The feature that stands out most on this target is a glutamate followed directly by a lysine, so opposite charges sit side by side at the edge of a helix. The target is an HTH hxlR-type domain-containing protein from Bacteria, a member of a family of DNA-binding transcription regulators. The binder is an antibody Fv, a heavy-chain and a light-chain variable domain. Structures and outcomes alike were computed from models and interface scoring; nothing was measured in the laboratory.

Target sequence: MNKTPKEPTASPPTKTYPPLAPEVEALVHEIIGQVAGKWTMIILDLLQEKGTLRFTQIGKTVSGISQKMLTQTLREMERDGLVVRTVHPVIPPHVDYALTPLGESLSEAFCSVWLWTEKHYAEIQKAREAFAAVSKQPSNSIARERR

Starting binder, heavy-chain then light-chain: VH: DVQLQESGPSLVKPSQTLSLTCSVTGDSFNSPKWSWIRKFPGNRLEYMGYVRFTGRTFYNPSLKSRISITRDTSKNQYYLDLNSVTTEDTATYYCANSLAYYWGQGTLVTVSA VL: DIVLTQSPATLSVTPGNSVSLSCRASQSIIHLLHWYQQKSHESPRLLIKYANTLESGIPSRFSGSGSGTDFTLSINSVETEDFGMYFCQQRYNELYTFGGGTKLEIK

Folding the sequences together gives this model.
């Protein structure tokens, strides 16, 4: 009997959720896709930690990123309002990148995944060990070969 | 709502280590950084440093070699250790989240013989 | 270190009048400046983030402006609960330095 109304996963919300407008849903999918990209999360986290960095500082710090990929990733992040690009009027001029308030807000969402993984680390390792033990069973090897 | 509260001794002798705890209660813990800040007599604020959710730290260079900031996520607690204190370390000590939306109430620590 | 210089050090005002508080940075910090209020016997609270974005729950009589090196916190029609200390803080680099503060007091 599910009689606990404060259980957040058991019931539909008491308020209606209007259908998501198609253009909003499309943007959500696009942002999720960009954020799932390897370099966006790494650069977002770096800027959250360090504050403001130059293009070359980001490139030196993010291991394995090419200049092409760094340029493309930062351009996409700027397009989506996650970073601000600032040209300093000094000689020689330099360009800085920093998170916007929106970029900072997004970095907080990723912090939650890290903390979840850390909290459940032992449970996850136990599952991985159990999976590896099943993969080594001789009956699995014999059955696969006969088929 | 997130609540932060500092705890620890209010009086520390010179040359000892000042140790404070920040306890976080309330909603889920998801701030990327947790900071220690102190306010000296005369209303001057000094940023001491932070610990990130990853455990990485940053310390104010004026305090490096004396300061350690650590975390225990299982207890939702953050710690400040300040070694070799002098009377110049007398201040009200605050913990705060990364954007400083939430500050603890502050704890006055006096360093005196 | 990035130095933030706040002026004036003390500002006396009659409730109902408007005031402006200044924060000047020793180098450009673009828009990465926050303003805090600390009333007597209270913890600081965030008023303005990123130079001009009003924090949720803060009265609209507070506003922030500026970029680069010169920043202003404005209070339109000061109320009695507004008296206290005001601090700016930069978040341009990891050493989040504060200004020396401005005391807003009743005249």
């Amino acid at each position: 009997m599910n009689k606990t109304p404060k259980e957040p996963t058991a019931s539909p919300p008491t308020k209606t959720y209007p259908p998501l407008a198609p253009e909003v849903e499309a943007l959500v999918h696009e942002i999720i896709g960009q954020v799932a990209g390897k370099w966006t999360m790494i650069i977002l986290d770096l800027l959250q930690e360090k504050g403001t960095l130059r293009f070359t500082q980001i490139g030196k710090t993010v291991s394995g990123i090419s200049q092409k990929m760094l340029t493309q990733t930062l351009r996409e992040m700027e397009r989506d309002g996650l970073v601000v690009r600032t040209v300093h009027p000094v000689i020689p001029p330099h360009v800085d990148y920093a998170l916007t308030p929106l970029g900072e807000s997004l970095s907080e969402a990723f912090c939650s995944v890290w903390l979840w993984t850390e909290k459940h680390y032992a449970e996850i390792q136990k599952a991985r060990e159990a999976f590896a033990a099943v993969s080594k069973q001789p009956s699995n090897s014999i059955a696969r070969e006969r088929r | 709502d997130v609540q932060l509260q500092e705890s620890g001794p209010s009086l520390v002798k010179p040359s000892q280590t000042l140790s404070l705890t920040c306890s976080v209660t309330g909603d889920s813990f998801n701030s990327p950084k947790w900071s220690w800040i102190r306010k000296f007599p005369g209303n001057r604020l000094e940023y001491m440093g932070y610990v990130r959710f990853t455990g990485r730290t940053f310390y104010n260079p004026s305090l490096k070699s004396r300061i350690s900031i650590t975390r225990d996520t299982s207890k939702n607690q953050y710690y400040l250790d300040l070694n070799s204190v002098t009377t110049e370390d007398t201040a009200t000590y605050y913990c705060a989240n990364s954007l400083a939306y939430y500050w603890g109430q502050g704890t006055l620590v006096t360093v005196s013989a | 270190d990035i130095v933030l210089t706040q002026s004036p050090a003390t500002l006396s005002v009659t409730p109902g009048n408007s005031v402006s508080l200044s924060c000047r940075a020793s180098q450009s910090i673009i828009h990465l400046l926050h303003w805090y209020q600390q009333k007597s016997h209270e913890s600081p609270r965030l008023l303005i983030k990123y130079a001009n974005t009003l924090e949720s729950g803060i009265p609209s009589r507070f506003s922030g402006s500026g970029s680069g090196t010169d920043f202003t916190l404005s209070i339109n029609s000061v109320e009695t609960e507004d008296f206290g200390m005001y601090f700016c803080q930069q978040r341009y680099n990891e050493l989040y330095t504060f200004g020396g503060g401005t005391k807003l007091e009743i005249k």

Residues are numbered sequentially along each chain shown. The charged pair is target Glu49 and Lys50. In the starting model, heavy-chain Arg52 and Arg56 formed salt bridges with Glu49, while light-chain Glu94 did so with Lys50. Heavy-chain Phe53 and Thr54 lay against target Trp114, and light-chain Ile30, His31, Tyr50 and Tyr92 covered the target's strands and nearby loops. Each mutant below was built on the incumbent, the best design up to that point.

### Mutant 1: light-chain Ile30 to Gln

Light-chain Ile30, in CDR-L1, packed against target Thr86 on a strand. The mutation to Gln kept the side chain long but made it polar. The prediction put the mutant level with the incumbent, which stayed unchanged. Gln30 still packed on Thr86 and added a hydrogen bond to it. Perhaps that bond offset the cost of placing a more polar group there.

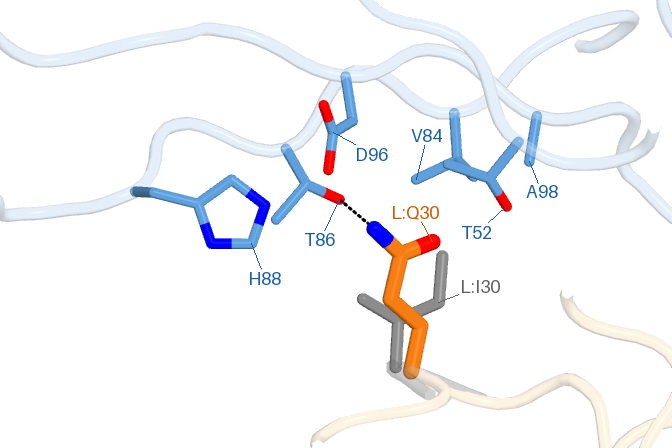
Light-chain Ile30 to Gln, with the old side chain in gray, the new one in orange and target residues, including Thr86, in blue. Only one of the repeated predictions is pictured each time, with dashes for its possible hydrogen bonds; a bond that most other predictions lack is treated as absent in the text.

### Mutant 2: light-chain Tyr92 to His

Light-chain Tyr92, in CDR-L3, packed on target Thr52 and held it through backbone hydrogen bonds; its side chain also hydrogen-bonded to target Asp96. The mutation to His substituted a smaller ring. This mutant came out ahead in the prediction and became the incumbent. His92 kept the backbone-to-backbone bond and the packing on Thr52 but lost the bond to Asp96. The smaller ring may simply fit this spot more easily, since the listed contacts at position 92 became fewer, not more.

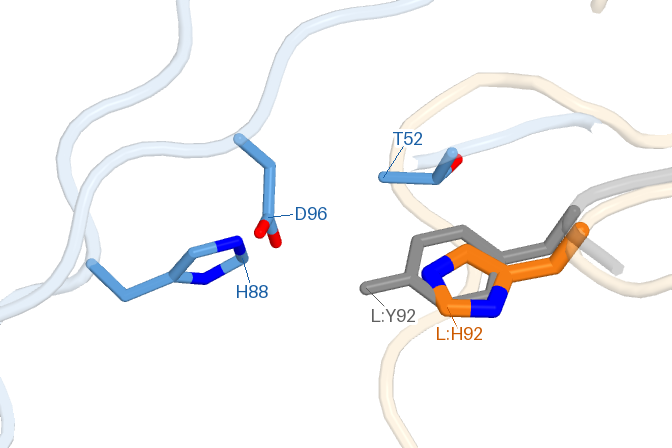
Light-chain Tyr92 to His, shown with target Thr52, His88 and Asp96.

### Mutant 3: light-chain Tyr96 to Arg

Light-chain Tyr96, also in CDR-L3, only grazed target Glu49. The mutation to Arg brought a positive charge close to that acidic residue. By the score, the mutant was inferior, and the incumbent stayed. Arg96 made only slight contact with Gln48 and Glu49 and formed no salt bridge, while heavy-chain Tyr50 lost its hydrogen bond to the backbone of Glu49. A nearby opposite charge evidently did not make up for losing the aromatic ring.

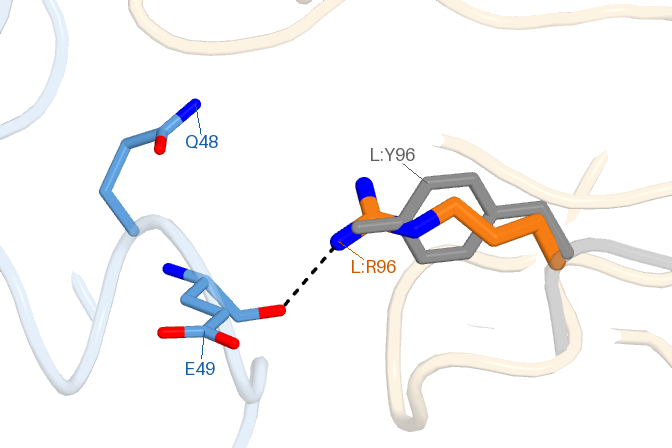
Light-chain Tyr96 to Arg, near target Gln48 and Glu49.

### Mutant 4: heavy-chain Phe29 to Leu

Heavy-chain Phe29, in CDR-H1, had no lasting contact with the target. The mutation to Leu exchanged an aromatic side chain for a smaller greasy one. The predicted effect was neutral, and the incumbent was kept. Leu29 did not reach the target either, which probably explains why so little changed.

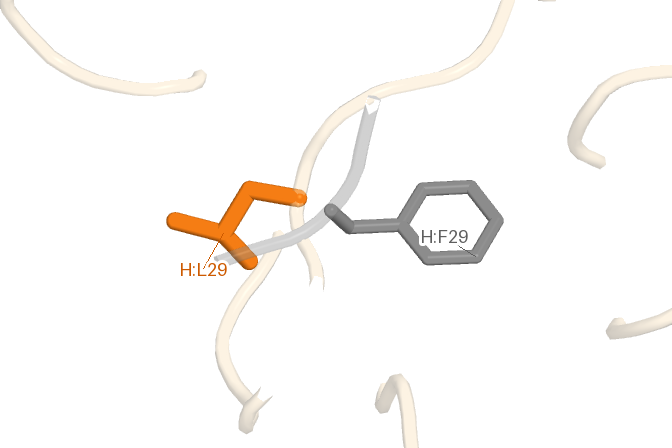
Heavy-chain Phe29 to Leu, with no target residue close enough to be drawn.

### Mutant 5: heavy-chain Pro32 to Leu, light-chain Asn52 to Ser, light-chain His92 to Tyr

Heavy-chain Pro32, in CDR-H1, packed on target Gln48 and Glu108. Light-chain Asn52, in CDR-L2, touched nothing on the target, and light-chain His92 held Thr52. Together, the three mutations were predicted to destabilize the complex, so the incumbent stood. Leu32 reached further, adding Ser107 and Cys111, and Tyr92 regained its bond to Asp96. Ser52 remained out of contact. The richer contacts do not explain the loss, and the trio cannot show which mutation was responsible.

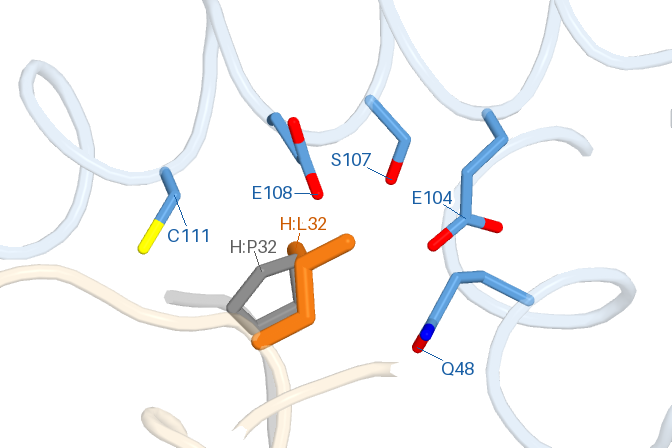
Heavy-chain Pro32 to Leu, beside target Gln48, Glu104, Ser107, Glu108 and Cys111.

### Mutant 6: heavy-chain Asn30 to Arg, light-chain Tyr50 to Lys, light-chain Tyr96 to Asp

Heavy-chain Asn30, in CDR-H1, hydrogen-bonded to target Ser112 and packed on it and Leu115. Light-chain Tyr50, in CDR-L2, packed on Thr100, Pro101 and Glu104 and hydrogen-bonded to Glu104. Light-chain Tyr96 grazed Glu49. The mutant fell far behind in the prediction and was not adopted. Lys50 gained a salt bridge with Glu104, but Arg30 lost its hydrogen bond to Ser112 and Asp96 left the interface. One new charge pair apparently could not repay the combined losses, whose shares remain unknown.

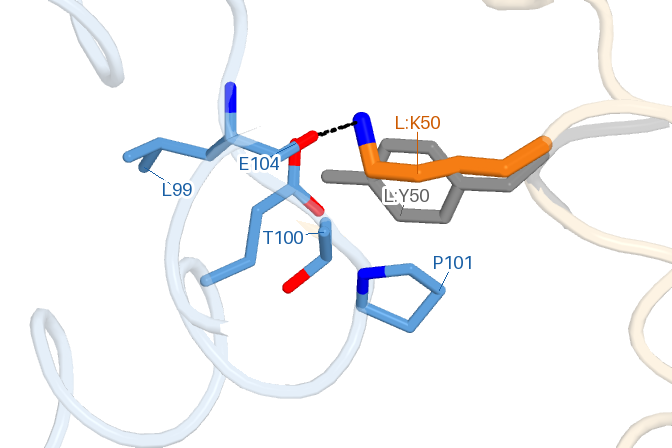
Light-chain Tyr50 to Lys, against target Leu99, Thr100, Pro101 and Glu104.

### Mutant 7: heavy-chain Phe53 to His, heavy-chain Gly55 to Arg, light-chain Ile30 to Leu

Heavy-chain Phe53, in CDR-H2, packed on target Asp45, Cys111 and Trp114. Its neighbor Gly55 made no contact, and light-chain Ile30 packed on Thr86, His88 and Asp96. The predicted effect of the three mutations was positive, and this mutant became the incumbent. Arg55 formed a salt bridge with Glu118, His53 still packed on Cys111 and Trp114, and Leu30 packed on Thr52 and Thr86. Heavy-chain Tyr101, itself unchanged, now engaged Glu104. The new opposite-charge pair with Glu118 is a plausible contributor, though the mutations were not separated.

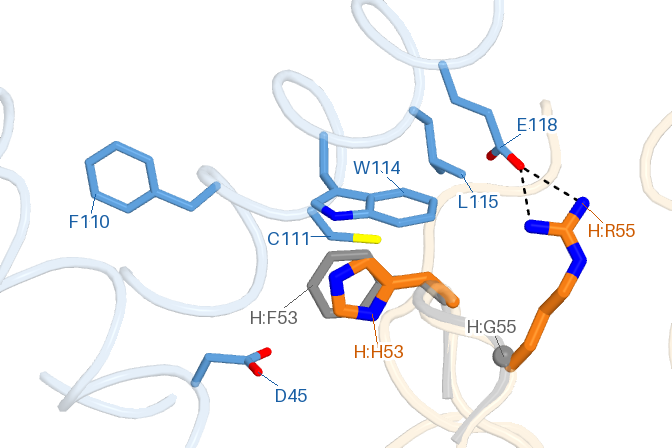
Heavy-chain Phe53 to His and Gly55 to Arg, facing target Asp45, Phe110, Cys111, Trp114, Leu115 and Glu118.

### Mutant 8: heavy-chain Arg52 to Leu, light-chain Tyr50 to Val, light-chain Glu94 to Asp

Heavy-chain Arg52, in CDR-H2, formed salt bridges with target Asp45 and Glu49 and a hydrogen bond to Gln48. Light-chain Tyr50 covered Thr100, Pro101 and Glu104, and light-chain Glu94, in CDR-L3, paired with Lys50. Predicted affinity decreased greatly, leaving the incumbent in place. Leu52 kept only packing on Glu49, Val50 kept only Pro101, and Asp94 retained its salt bridge. Replacing a positive charge with a greasy side chain beside two acids is a likely part of the cause.

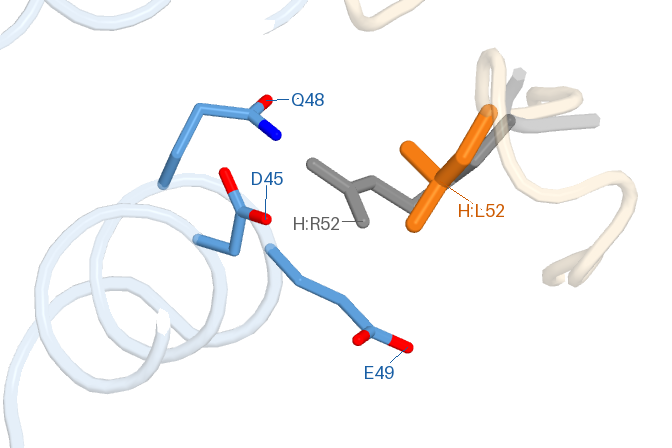
Heavy-chain Arg52 to Leu, next to target Asp45, Gln48 and Glu49.

### Mutant 9: light-chain His31 to Leu, light-chain Tyr50 to Asn, light-chain Asn93 to Val

Light-chain His31, in CDR-L1, packed on target Val84 and hydrogen-bonded to the backbone of Leu99. Light-chain Tyr50 covered Thr100, Pro101 and Glu104, while Asn93, in CDR-L3, brushed Lys50. The mutant came out behind in the prediction, and the incumbent held. Leu31 lost both of its predecessor's contacts, Asn50 kept only Pro101, and Val93 still brushed Lys50. The smaller Asn50 probably left part of the surface uncovered, but its share of the loss is not isolated.

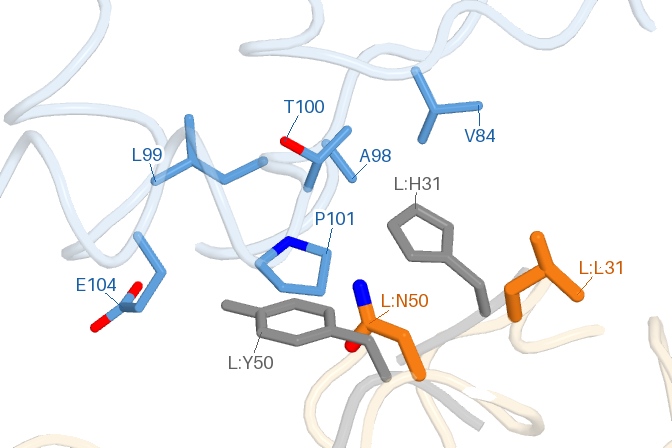
Light-chain Tyr50 to Asn and His31 to Leu, over target Val84, Ala98, Leu99, Thr100, Pro101 and Glu104.

### Mutant 10: light-chain His92 to Tyr

This mutation, made alone, returned light-chain position 92 to its original residue. His92 had packed on target Thr52 and bonded to it through both backbone and side chain. The mutant was inferior to the incumbent by the score and was set aside. Tyr92 recovered its hydrogen bond to Asp96, yet heavy-chain Tyr101 lost its contacts with Glu104. As before, the larger ring may fit less well, despite its extra bond.

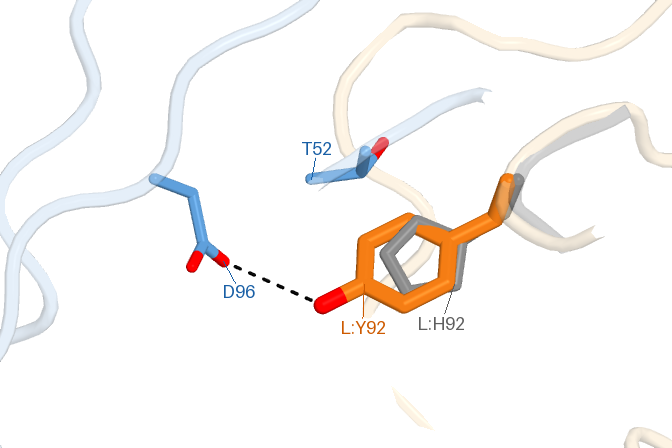
Light-chain His92 to Tyr, with target Thr52 and Asp96.

### Mutant 11: heavy-chain Phe29 to Leu, heavy-chain Tyr50 to His, heavy-chain Thr54 to Met

Heavy-chain Phe29 was out of contact, while Tyr50 and Thr54, both in CDR-H2, packed on target Glu49 and Trp114 respectively. The three mutations together were predicted to stabilize the complex, and the mutant became the incumbent. Met54 packed on Glu118 and hydrogen-bonded to it through its backbone; His53 gained a bond to Asp45. Leu29 just reached Leu115, and His50 touched nothing. The Arg55 salt bridge with Glu118 disappeared, so the gain did not depend on it. Met54's longer side chain may have helped by reaching more of the target.

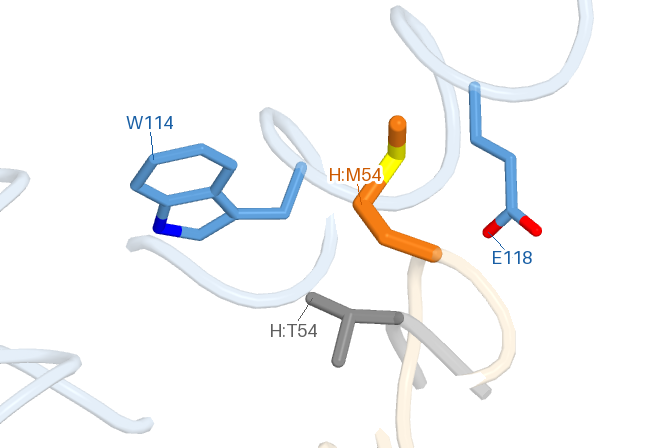
Heavy-chain Thr54 to Met, near target Trp114 and Glu118.

### Mutant 12: light-chain His31 to Gln, light-chain Asn93 to Trp, light-chain Glu94 to Lys

Light-chain His31 held target Val84 and the backbone of Leu99, Asn93 brushed Lys50, and Glu94 formed a salt bridge with Lys50. The predicted effect was strongly negative, so the incumbent remained. Gln31 lost its target contacts, Trp93 packed on Thr52, and Lys94 sat near Lys50. Swapping an attractive charge pair for a repulsive one probably contributed, alongside the other two changes.

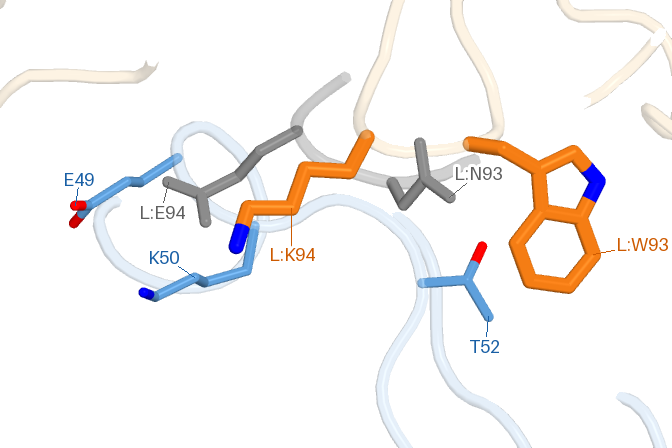
Light-chain Glu94 to Lys and Asn93 to Trp, around target Glu49, Lys50 and Thr52.

### Mutant 13: heavy-chain Asn30 to Arg, heavy-chain Arg52 to Ser, light-chain Thr53 to Val

Heavy-chain Asn30 lightly touched target Cys111, Ser112 and Leu115. Arg52 held Asp45, Gln48 and Glu49, and light-chain Thr53, in CDR-L2, packed on Pro101. The mutant was far inferior by the score and was dropped. Ser52 merely skimmed Glu49, Arg30 made no firm contact, and Val53 still packed on Pro101. Losing Arg52's positive charge beside the two acids is the likeliest contributor, though not an isolated one.

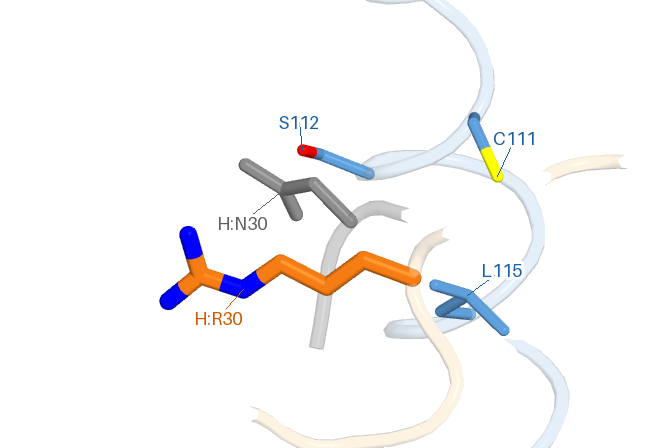
Heavy-chain Asn30 to Arg, by target Cys111, Ser112 and Leu115.

### Mutant 14: light-chain Asn93 to Phe

Light-chain Asn93 brushed target Lys50. The mutation to Phe, made alone, introduced a large aromatic ring. It was predicted to destabilize the complex severely, and the incumbent stayed. Phe93 touched Lys50 no more than Asn93 had, while heavy-chain Arg52 lost its bond to Gln48 and light-chain Leu32 its packing on Gly51. The bulky ring may have disturbed its surroundings.

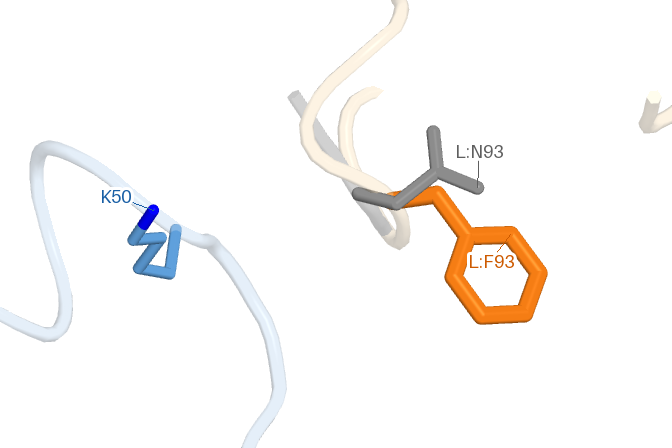
Light-chain Asn93 to Phe, beside target Lys50.

### Mutant 15: light-chain Ser28 to Val, light-chain Leu30 to Ile, light-chain Leu32 to Arg

All three residues are in CDR-L1. Ser28 made no target contact, Leu30 packed on target Thr52 and Thr86, and Leu32 packed on Gly51 and Ala98. The mutant came out behind in the prediction, leaving the incumbent unbeaten. Val28 stayed out of contact, Ile30 kept only Thr86, and Arg32 made only light contacts. A charged side chain probably suits the small, nonpolar surroundings of position 32 poorly, but the mutations were not tested apart.

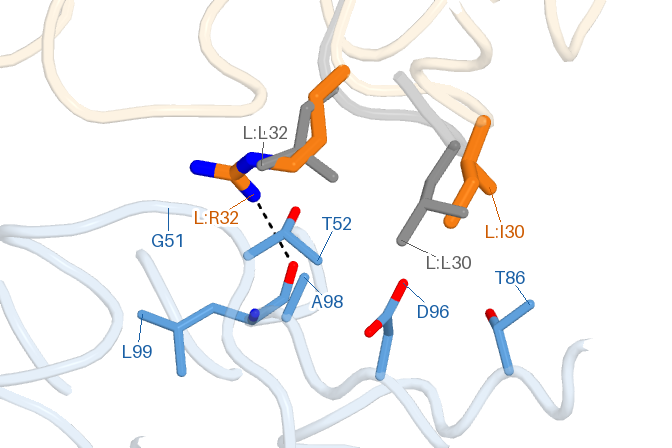
Light-chain Leu32 to Arg and Leu30 to Ile, against target Gly51, Thr52, Thr86, Asp96, Ala98 and Leu99.

### What this target wants from a binder

The best design overall was mutant 11, predicted to be far superior to the start. It carries heavy-chain Leu29, His50, His53, Met54 and Arg55, and light-chain Leu30 and His92.

Final binder, heavy-chain then light-chain: VH: DVQLQESGPSLVKPSQTLSLTCSVTGDSLNSPKWSWIRKFPGNRLEYMGHVRHMRRTFYNPSLKSRISITRDTSKNQYYLDLNSVTTEDTATYYCANSLAYYWGQGTLVTVSA VL: DIVLTQSPATLSVTPGNSVSLSCRASQSILHLLHWYQQKSHESPRLLIKYANTLESGIPSRFSGSGSGTDFTLSINSVETEDFGMYFCQQRHNELYTFGGGTKLEIK

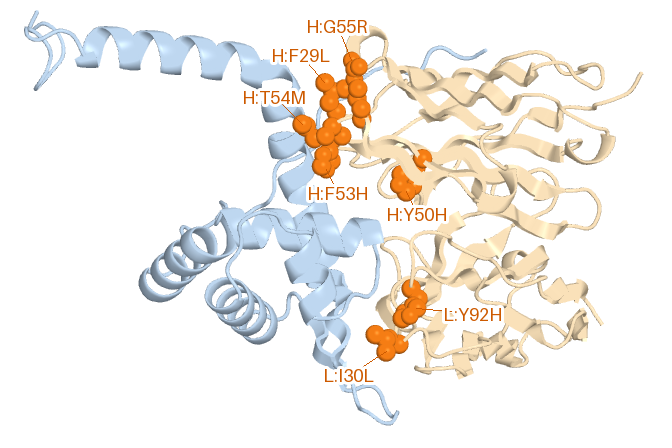
The whole final complex, with the target in pale blue, the binder in pale orange and the side chains that differ from the start as orange spheres.

The predictions favor matching the target's charges. Heavy-chain position 52 seems to need a positive side chain for target Asp45 and Glu49: both mutants that lost Arg52 fell far behind, though always with other mutations. Light-chain position 94 should stay acidic to pair with Lys50, and Lys there is best avoided. Opposite charge alone is not enough, however, as light-chain Arg96 showed.

Light-chain position 50 favors the broad, polar-tipped ring of Tyr over Thr100, Pro101 and Glu104; Lys, Val and Asn all appeared in losing combinations. Position 92 prefers His to Tyr, the clearest lesson here, because single mutations in both directions agreed. Position 93 should avoid a large aromatic ring, as Phe alone did great harm. His31 and a greasy residue at position 32 look worth keeping, though neither was tested alone.

On the heavy chain, His53, Met54 and Arg55 suit the helix bearing Trp114 and Glu118, but they arrived in groups, so their separate worth remains open.